# Tuning a minibinder against an alpha/beta hydrolase-like domain

The target is a KANL3/Tex30 alpha/beta hydrolase-like domain-containing protein from Actinomycetota, possibly one domain of it: MRDASIVTSSPFTKRNRPAGLVLTPGASADRDHHTLVAIDEALTDLPVLRLTLGTNRVPSAVKKIVAASEAFAAELGVSLDRLAYGGRSFGGRSCSVAVAEGLPAAALVLLSYPLHPPGKPDNLRVEHFPDIAVPTLFVSGRKDPFGTPDEFGEHVPAVAGPTTVEWVDGNHAPKNDAPVIEHVSAFLGY

The starting minibinder has 63 residues: MTQRELLRRYDALPPRKRRDVMDALLDWLSDYGVTEAEFRRSLNGEKSPIFFRAFETALENFV

Computed backbone of the complex, before any changes:
């Protein structure tokens, strides 16, 4: 019975894990960014919508994420609160804002979350964290100038929901997708 | 470093790394409401110290 707790490396069971994932790129990339494609291909039992944002303006990105989520949920035949949302850098940040603003969600998956611009540690993008009530995964490069492990340790606890923070080798754009896929798969229960 | 040298270094990067640099830069510039198109146009006009510094920093972190 306690051996089943090993399976709880995920905050989800097979019955309540997200039914789909909306996955977004960084501000200048599109739906074919290698990390998004690698996650989509590896998690064969999880429907993934790779969504090009086409903007680096958060309010515009949020509107696009909300509209795409409604269409995706309808396509899958599920309610919005069965979808996970996430992505790289600006994309993940925009998803976290959408969820904090009321987009129903099962989870957030935040890859290379940009806590602050490099060299400006007081310009934090964390004000909305207390409004995030869903399980949230952070996966970042250990040498990411947008946020160090110590800075994540300081700010991630402001997230109201349960959090998981994982580290990989690399900077803001980790080159090796395998450990990122492994952390996302384990977290989502796929 | 000069803007000309920055652009040379950027242009010498493999396409994947150029995209990664631009991703980081545009996330930074989102705090100022600056799009990629606006940033690229600023490189051909009067320099902005904020844009130049952001570009330099993004490039140096992906070397």
């Amino acid at each position: 019975m306690r051996d089943a707790s090993i399976v709880t490396s995920s905050p989800f069971t097979k019955r309540n894990r997200p039914a789909g994932l909306v996955l977004t790129p960084g501000a200048s990339a599109d739906r074919d960014h290698h990390t998004l494609v690698a996650i989509d291909e590896a998690l064969t039992d999880l429907p993934v919508l790779r969504l090009t944002l086409g903007t680096n303006r958060v309010p515009s990105a949020v509107k696009k994420i909300v509209a795409a989520s409604e269409a995706f949920a309808a396509e899958l035949g599920v309610s919005l609160d069965r979808l996970a949302y996430g992505g790289r850098s600006f994309g993940g940040r925009s998803c976290s804002v959408a969820v904090a603003e009321g987009l129903p969600a099962a989870a957030l998956v935040l890859l290379s979350y940009p806590l602050h611009p490099p060299g400006k540690p007081d310009n934090l993008r964390v004000e909305h964290f207390p409004d995030i009530a869903v399980p949230t995964l952070f996966v970042s490069g250990r040498k990411d100038p947008f946020g160090t492990p110590d800075e994540f340790g300081e700010h991630v606890p402001a997230v109201a929901g349960p959090t998981t923070v994982e580290w990989v080798d690399g900077n803001h754009a980790p080159k090796n997708d395998a450990p990122v896929i492994e952390h996302v798969s384990a977290f989502l229960g796929y | 470093m000069t803007q000309r040298e920055l652009l040379r270094r950027y242009d010498a990067l493999p396409p994947r790394k150029r995209r990664d640099v631009m991703d980081a830069l545009l996330d930074w510039l989102s705090d100022y409401g600056v799009t990629e198109a606006e940033f690229r146009r600023s490189l051909n006009g009067e320099k902005s110290p904020i844009f130049f510094r952001a570009f330099e920093t993004a490039l140096e972190n992906f070397v």

The site is mostly loops. Binder helix 2 runs past the target's Gly26–Ala29 loop and presents aspartates to target Arg88, Arg93 and Arg125. Helices 2 and 4 also cover a nonpolar patch formed by target Pro117, Pro118, Pro145 and Phe146.

All structures and binding outcomes here come from computation, and none has been measured. Each design is built from and compared with the reference, the best design so far.

## Arg16→Ile + Leu29→Val

In helix 2, binder Arg16 lies against target His34 and hydrogen-bonds to it, while Leu29 grazes target Asn56. With both replaced, predicted binding is about the same, and the starting design remains the reference. Ile16 has no lasting contact and Val29 stays marginal, so the bond to His34 appears dispensable.

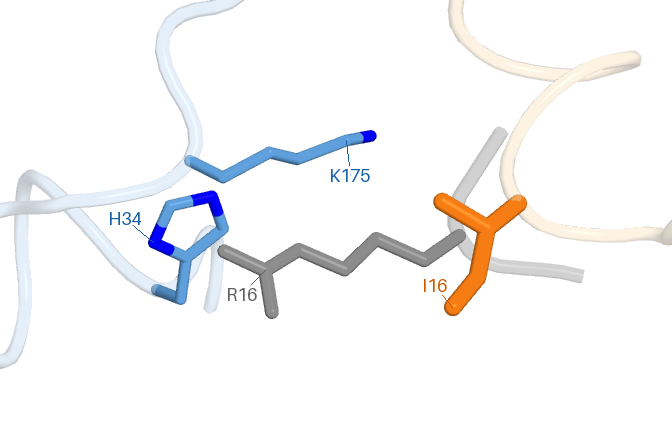
Arg16→Ile near target His34 and Lys175, with the old side chain gray, the new one orange and target residues blue. Each close-up shows one of several predicted models, with close polar atoms joined by dashes; the discussion ignores those that don't recur across predictions.

## Asp23→Ser + Trp28→Ile

Binder Asp23 hydrogen-bonds to the backbone of target Ser28 and Ala29 and forms a salt bridge with target Arg88. Binder Trp28 covers target Pro117, Pro118 and Lys120. This design is predicted to bind far more weakly and is discarded. No reliable pose emerges. Serine lacks the charge and reach to link loop and arginine, a plausible cause, although Ile28 may contribute.

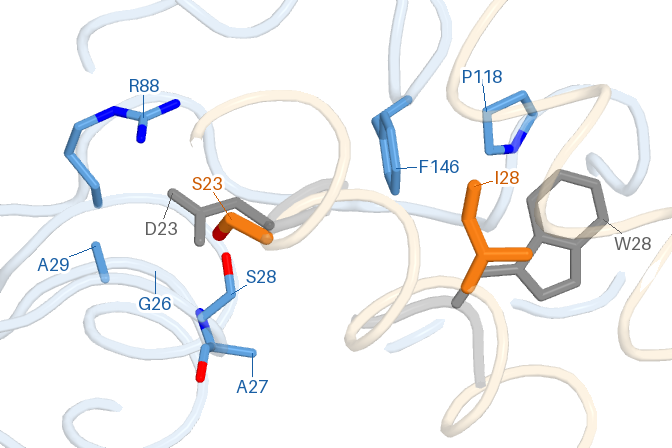
Asp23→Ser + Trp28→Ile laid onto the reference pose, with target Gly26–Ala29, Arg88, Pro118 and Phe146.

## Arg19→Thr + Ser30→Gln

Binder Arg19 hydrogen-bonds to target Ser28. Farther along helix 2, Ser30 fits against target Asn56 and Phe90 and hydrogen-bonds to target Arg93. The replacements are predicted to weaken binding and are dropped. The binder's placement becomes uncertain; glutamine may crowd a snug spot, or threonine may fall short of the loop.

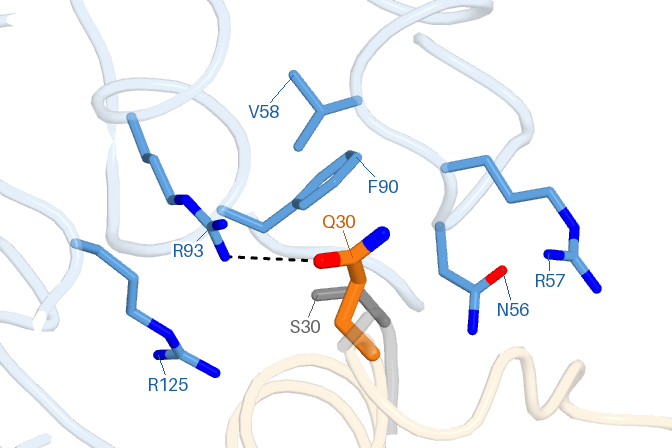
Ser30→Gln among target Asn56, Arg57, Phe90 and Arg93.

## Leu26→Phe + Asp27→Ser

In the middle of helix 2, Leu26 rests on target Ala27, Ser28 and Asn56. Binder Asp27 touches target Phe90 and Pro114 and pairs with target Arg93 and Arg125. Predicted binding is much weaker, so the reference stands. Without a trustworthy pose, I can only infer that the arginines miss their countercharge or that the phenyl ring fits poorly.

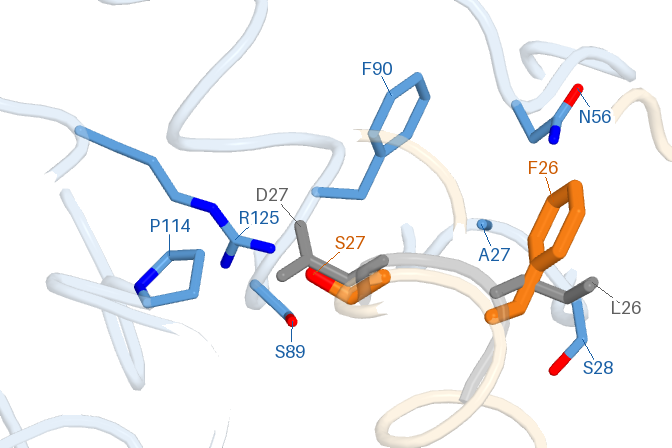
Leu26→Phe + Asp27→Ser near target Ala27, Asn56, Phe90 and Arg125.

## Glu38→Lys + Asn61→Arg

Glu38 in binder helix 3 skims target Arg57. Asn61 in helix 4 meets target Pro145 and bonds through its backbone to target Asn171. The design is level by the score and is not adopted. Lys38 makes no steady contact, Arg61 keeps Pro145 but loses the bond, and binder Phe62 trades target Ala173 for Phe146. Both positions seem permissive.

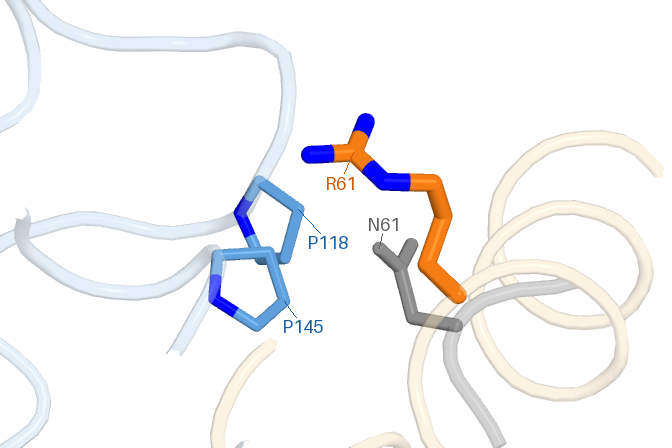
Asn61→Arg beside target Pro118 and Pro145.

## Arg19→Phe + Asp27→Gly + Tyr32→Arg

Along helix 2, Arg19 bonds to target Ser28, Asp27 pairs with target Arg93 and Arg125, and Tyr32 brushes target Lys120. The design is far inferior by the score and is set aside, with no dependable pose. Glycine removes the carboxylate and may loosen the helix, but either companion replacement could also hurt.

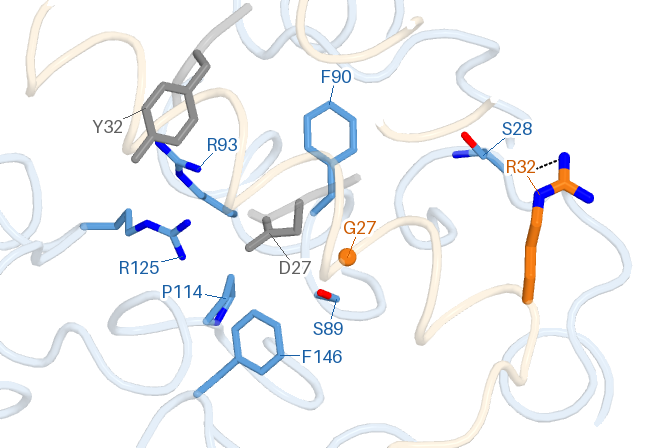
Asp27→Gly + Tyr32→Arg with target Phe90, Arg93, Pro114 and Arg125.

## Met22→Asn + Glu36→Tyr + Asn61→Phe

Binder Met22 leans on target Ser28, which binder Glu36 just reaches, and Asn61 sits on target Pro145. Predicted binding hardly changes, and the reference is retained. Asn22 and Tyr36 make only glancing contacts, while Phe61 spans target Pro118 and Pro145. That nonpolar packing may offset losses elsewhere, including the backbone bond from binder Gly33 to target Arg57.

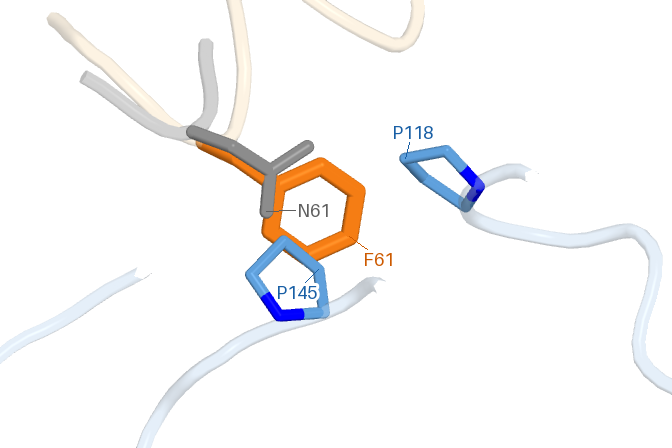
Asn61→Phe beside target Pro118 and Pro145.

## Arg16→Gln + Asp23→Tyr + Thr35→Leu

Binder Arg16 contacts target His34, and Asp23 links the target's Ser28 loop to Arg88. Thr35, in the loop after helix 2, lightly touches target Asn56 and Arg57. Together the replacements are predicted to weaken binding greatly, and none is kept. The pose is unresolved. Since position 16 tolerated isoleucine, I suspect Tyr23, a bulky neutral ring where a compact carboxylate met the target backbone.

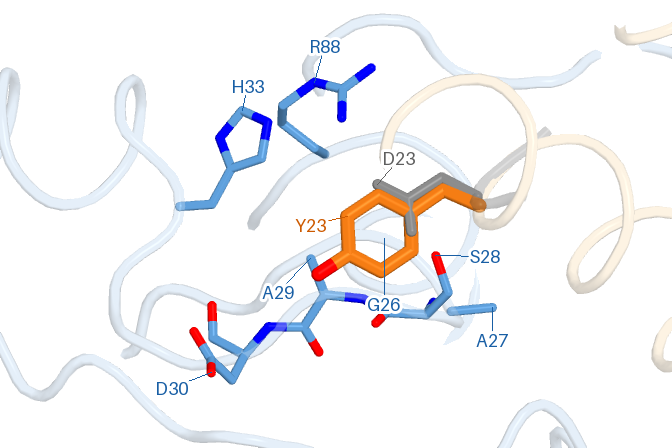
Asp23→Tyr superimposed on the reference pose, with target Gly26–Asp30, His33 and Arg88.

## Leu26→Met + Trp28→Val

Binder Leu26 contacts target Ala27, Ser28 and Asn56, while Trp28 lies over target Pro117, Pro118 and Lys120. The modelled interface improves, and this design becomes the reference.

Met26 retains the contact with target Ala27 and the backbone bond to Asn56. Val28 sits against target Pro117 and Phe146, where a compact hydrophobic group may fit better than an indole. Target Ser28 gains a hydrogen bond from binder Glu36 and loses some with Arg19 and Asp23, suggesting that the binder settles a little differently. Neither replacement can be credited alone.

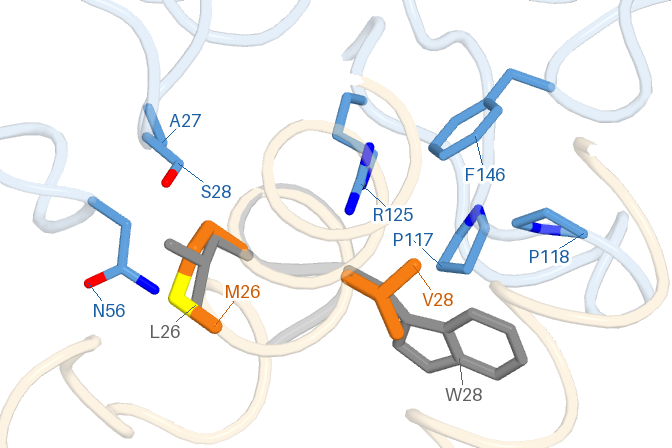
Leu26→Met + Trp28→Val with target Ala27, Asn56, Pro117 and Phe146.

## Ala24→Val + Thr57→Lys

Ala24 in binder helix 2 faces target Phe146, and Thr57 in helix 4 rests on target Pro118. The modelled interface deteriorates sharply, and both replacements are dropped. Val24 additionally reaches target His172, Lys57 nearly leaves Pro118, and binder Asp27 and Ser30 lose target Phe90. The branched valine may wedge helix 2 out of position, though the loosened proline contact could matter too.

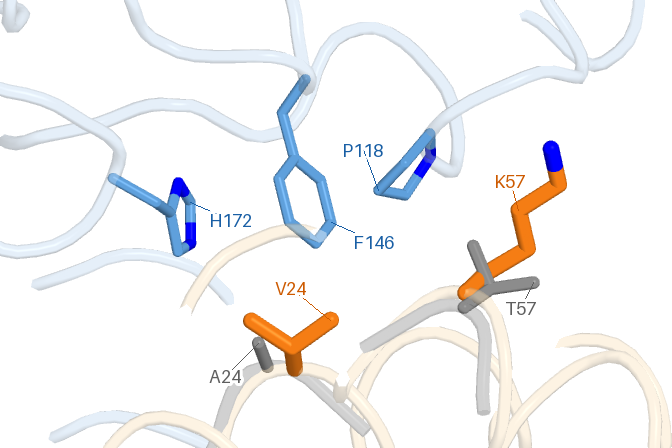
Ala24→Val + Thr57→Lys with target Pro118, Phe146 and His172.

## Asp20→Lys + Ala24→Tyr + Asp27→Ile

On successive turns of helix 2, Asp20 touches target Ala173, Ala24 touches target Phe146, and Asp27 pairs with target Arg93 and Arg125. Predicted binding is far weaker, leaving the reference in place. The binder finds no well-defined position, probably because this face becomes both bulkier and less acidic against a close, arginine-rich surface.

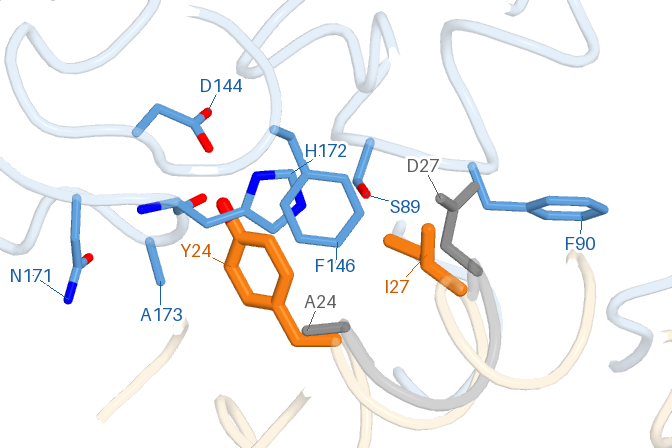
Ala24→Tyr + Asp27→Ile laid onto the reference pose, near target Phe90, Phe146, His172 and Ala173.

## Tyr32→Phe + Glu36→Met

Binder Tyr32 only grazes target Lys120, while Glu36 now hydrogen-bonds to target Ser28. This design is predicted to bind much more weakly and is not carried forward. Phe32 has no persistent contact and Met36 loses the bond, although binder Asp23 regains bonds to Ser28. These modest changes do not explain so large a drop.

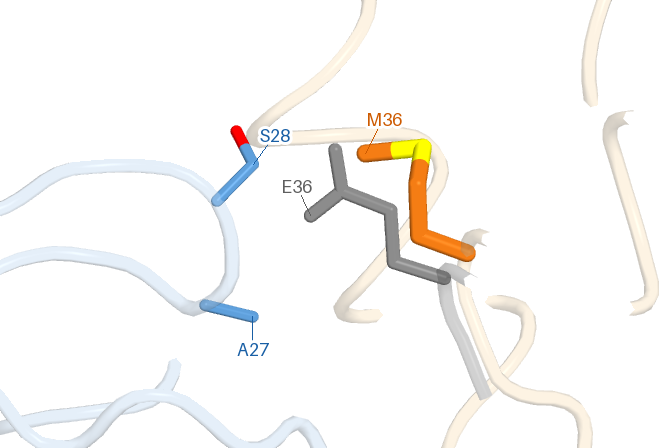
Glu36→Met near target Ala27 and Ser28.

## Met26→Leu + Thr35→Ser + Glu36→Gln

Binder Met26 sits on target Ala27, Thr35 skims target Asn56 and Arg57, and Glu36 bonds to target Ser28. Predicted binding is essentially unchanged, so the reference stays. Leu26 recovers its earlier packing, Ser35 remains peripheral, Gln36 disengages, and binder Asp31 gains a salt bridge to target Arg93. Unless these effects cancel, the Glu36 bond is dispensable and Val28 probably mattered more than Met26 in the earlier gain.

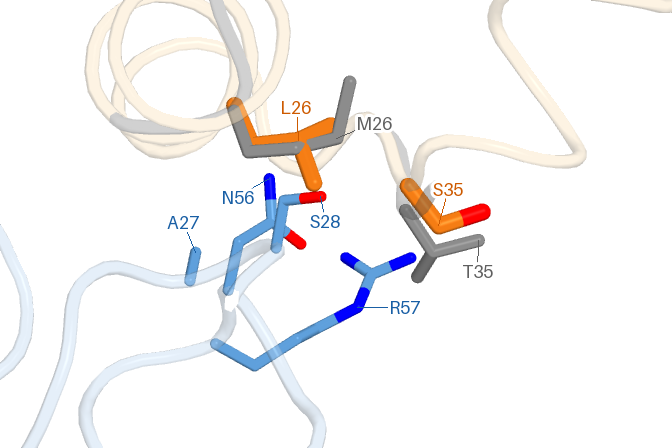
Met26→Leu + Thr35→Ser with target Ala27, Ser28, Asn56 and Arg57.

## Leu7→Val + Ser30→Gly + Asn61→Ile

Leu7 in binder helix 1 is outside the interface. Ser30 contacts target Asn56, Phe90 and Arg93, and Asn61 touches target Pro145. The design is predicted to bind far more tightly and becomes the reference, with all three replacements.

Ile61 lies against target Pro145 and Asn171, restoring the backbone bond to the latter. Gly30 gives up the serine's bond to target Arg93, which now pairs with binder Asp31, and Val7 stays off the target. Better nonpolar packing at 61 and more room at 30 are both plausible contributors. Hydrophobicity at 61 may not suffice, since the Phe61 design was neutral, as was the preceding design with the same Asp31 salt bridge.

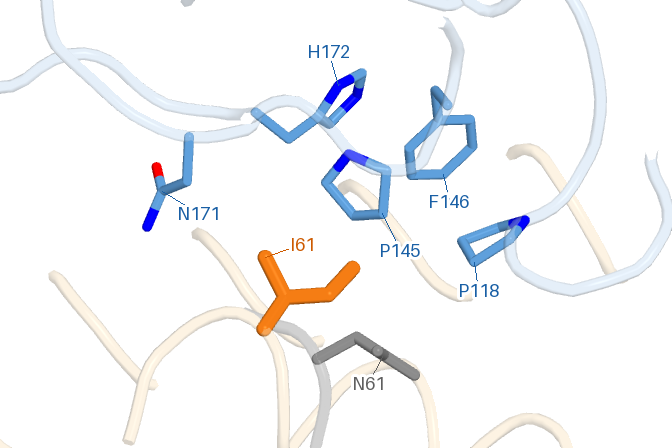
Asn61→Ile among target Pro118, Pro145, Phe146, Asn171 and His172.

## Glu36→Lys + Arg40→Leu + Val63→Glu

Binder Glu36 bonds to target Ser28, whereas Arg40 in helix 3 and the terminal Val63 have no regular partner on the target. By the score this is about a tie, and the reference is kept. Leu40 and Glu63 remain unengaged. Lys36 only brushes Ser28, but binder Asp23 renews its bonds there and may compensate.

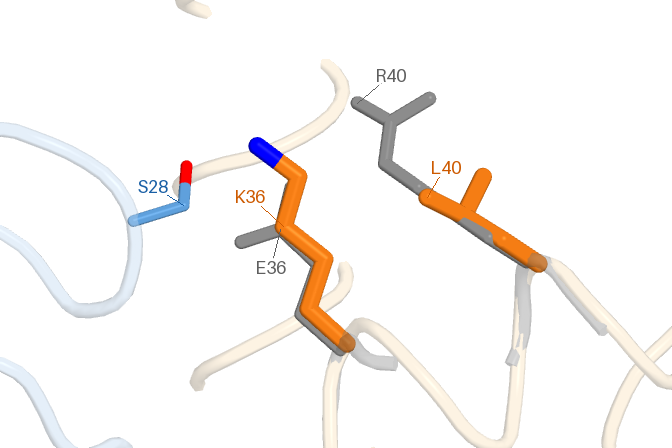
Glu36→Lys + Arg40→Leu with target Ser28.

## Asp20→Leu + Asp27→Ser

Binder Asp20 meets target Ala173, and Asp27 still bridges target Arg93 and Arg125. The pair is predicted to weaken binding severely and is rejected. No convincing pose remains. Every design lacking Asp27 has fared this way, which points to its salt bridges, although it is never replaced alone.

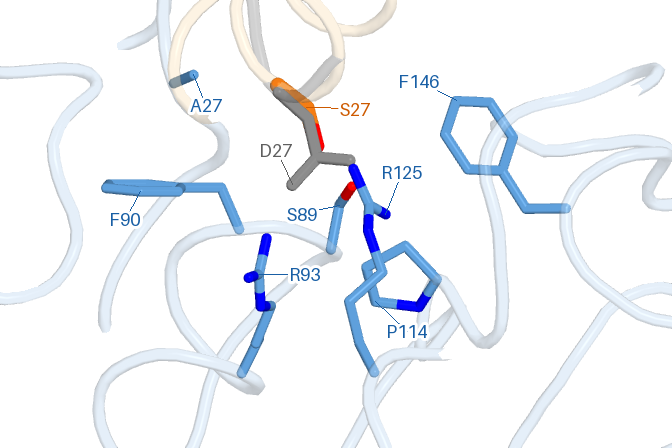
Asp27→Ser among target Phe90, Arg93, Pro114 and Arg125.

## Ala24→Val + Val34→Ile + Thr57→Lys

Binder Ala24 and Thr57 contact target Phe146 and Pro118 respectively, and loop residue Val34 bonds through its backbone to target Asn56. Predicted binding is weaker, and the reference holds. Ile34 preserves the backbone bond, Val24 again reaches target His172, and Lys57 mostly lets go of Pro118. Binder Asp23 loses its salt bridge to target Arg88, and Val28 loses target Phe146, again consistent with a displaced helix 2.

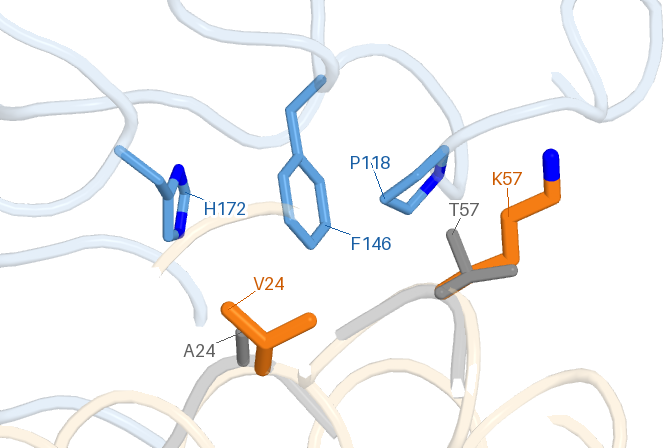
Ala24→Val + Thr57→Lys beside target Pro118, Phe146 and His172.

## What the target wants from a binder

The best design carries Leu7→Val + Leu26→Met + Trp28→Val + Ser30→Gly + Asn61→Ile. It is predicted to bind far more tightly than the start, with a confidently modelled interface.

Its sequence is: MTQRELVRRYDALPPRKRRDVMDALMDVLGDYGVTEAEFRRSLNGEKSPIFFRAFETALEIFV

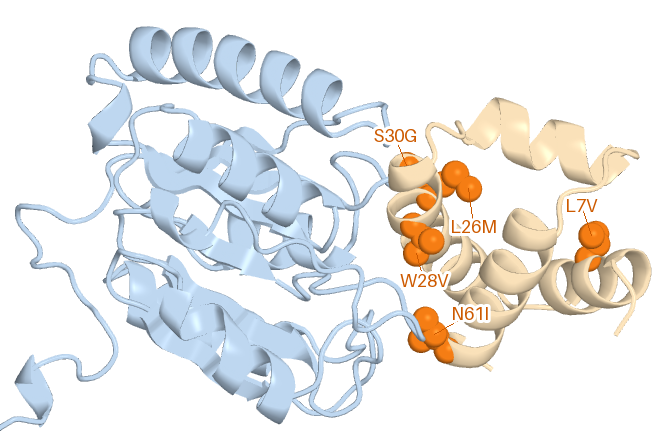
The final complex, with the target pale blue, the binder pale orange and side chains that differ from the start as orange spheres.

The predictions favor an acidic face on helix 2. Binder Asp23 engages the target's Ser28–Ala29 backbone and Arg88, while Asp27 and Asp31 pair with target Arg93 and Arg125. Beside these they favor nonpolar packing: Val28 on target Pro117 and Phe146, Ile61 on target Pro145 and Asn171, and methionine or leucine at 26. Binder Phe62, never varied, covers target Asn171–Ala173. Small side chains appear to suit positions 24 and 30, whereas 16, 38, 40 and 63 look tolerant.

The predictions argue most strongly against removing the carboxylate at binder position 23 or 27. They also disfavor Val24 with Lys57, Thr19 with Gln30 and, for unclear reasons, Phe32 with Met36. Because the replacements always come in groups, each preference at a single position remains an inference.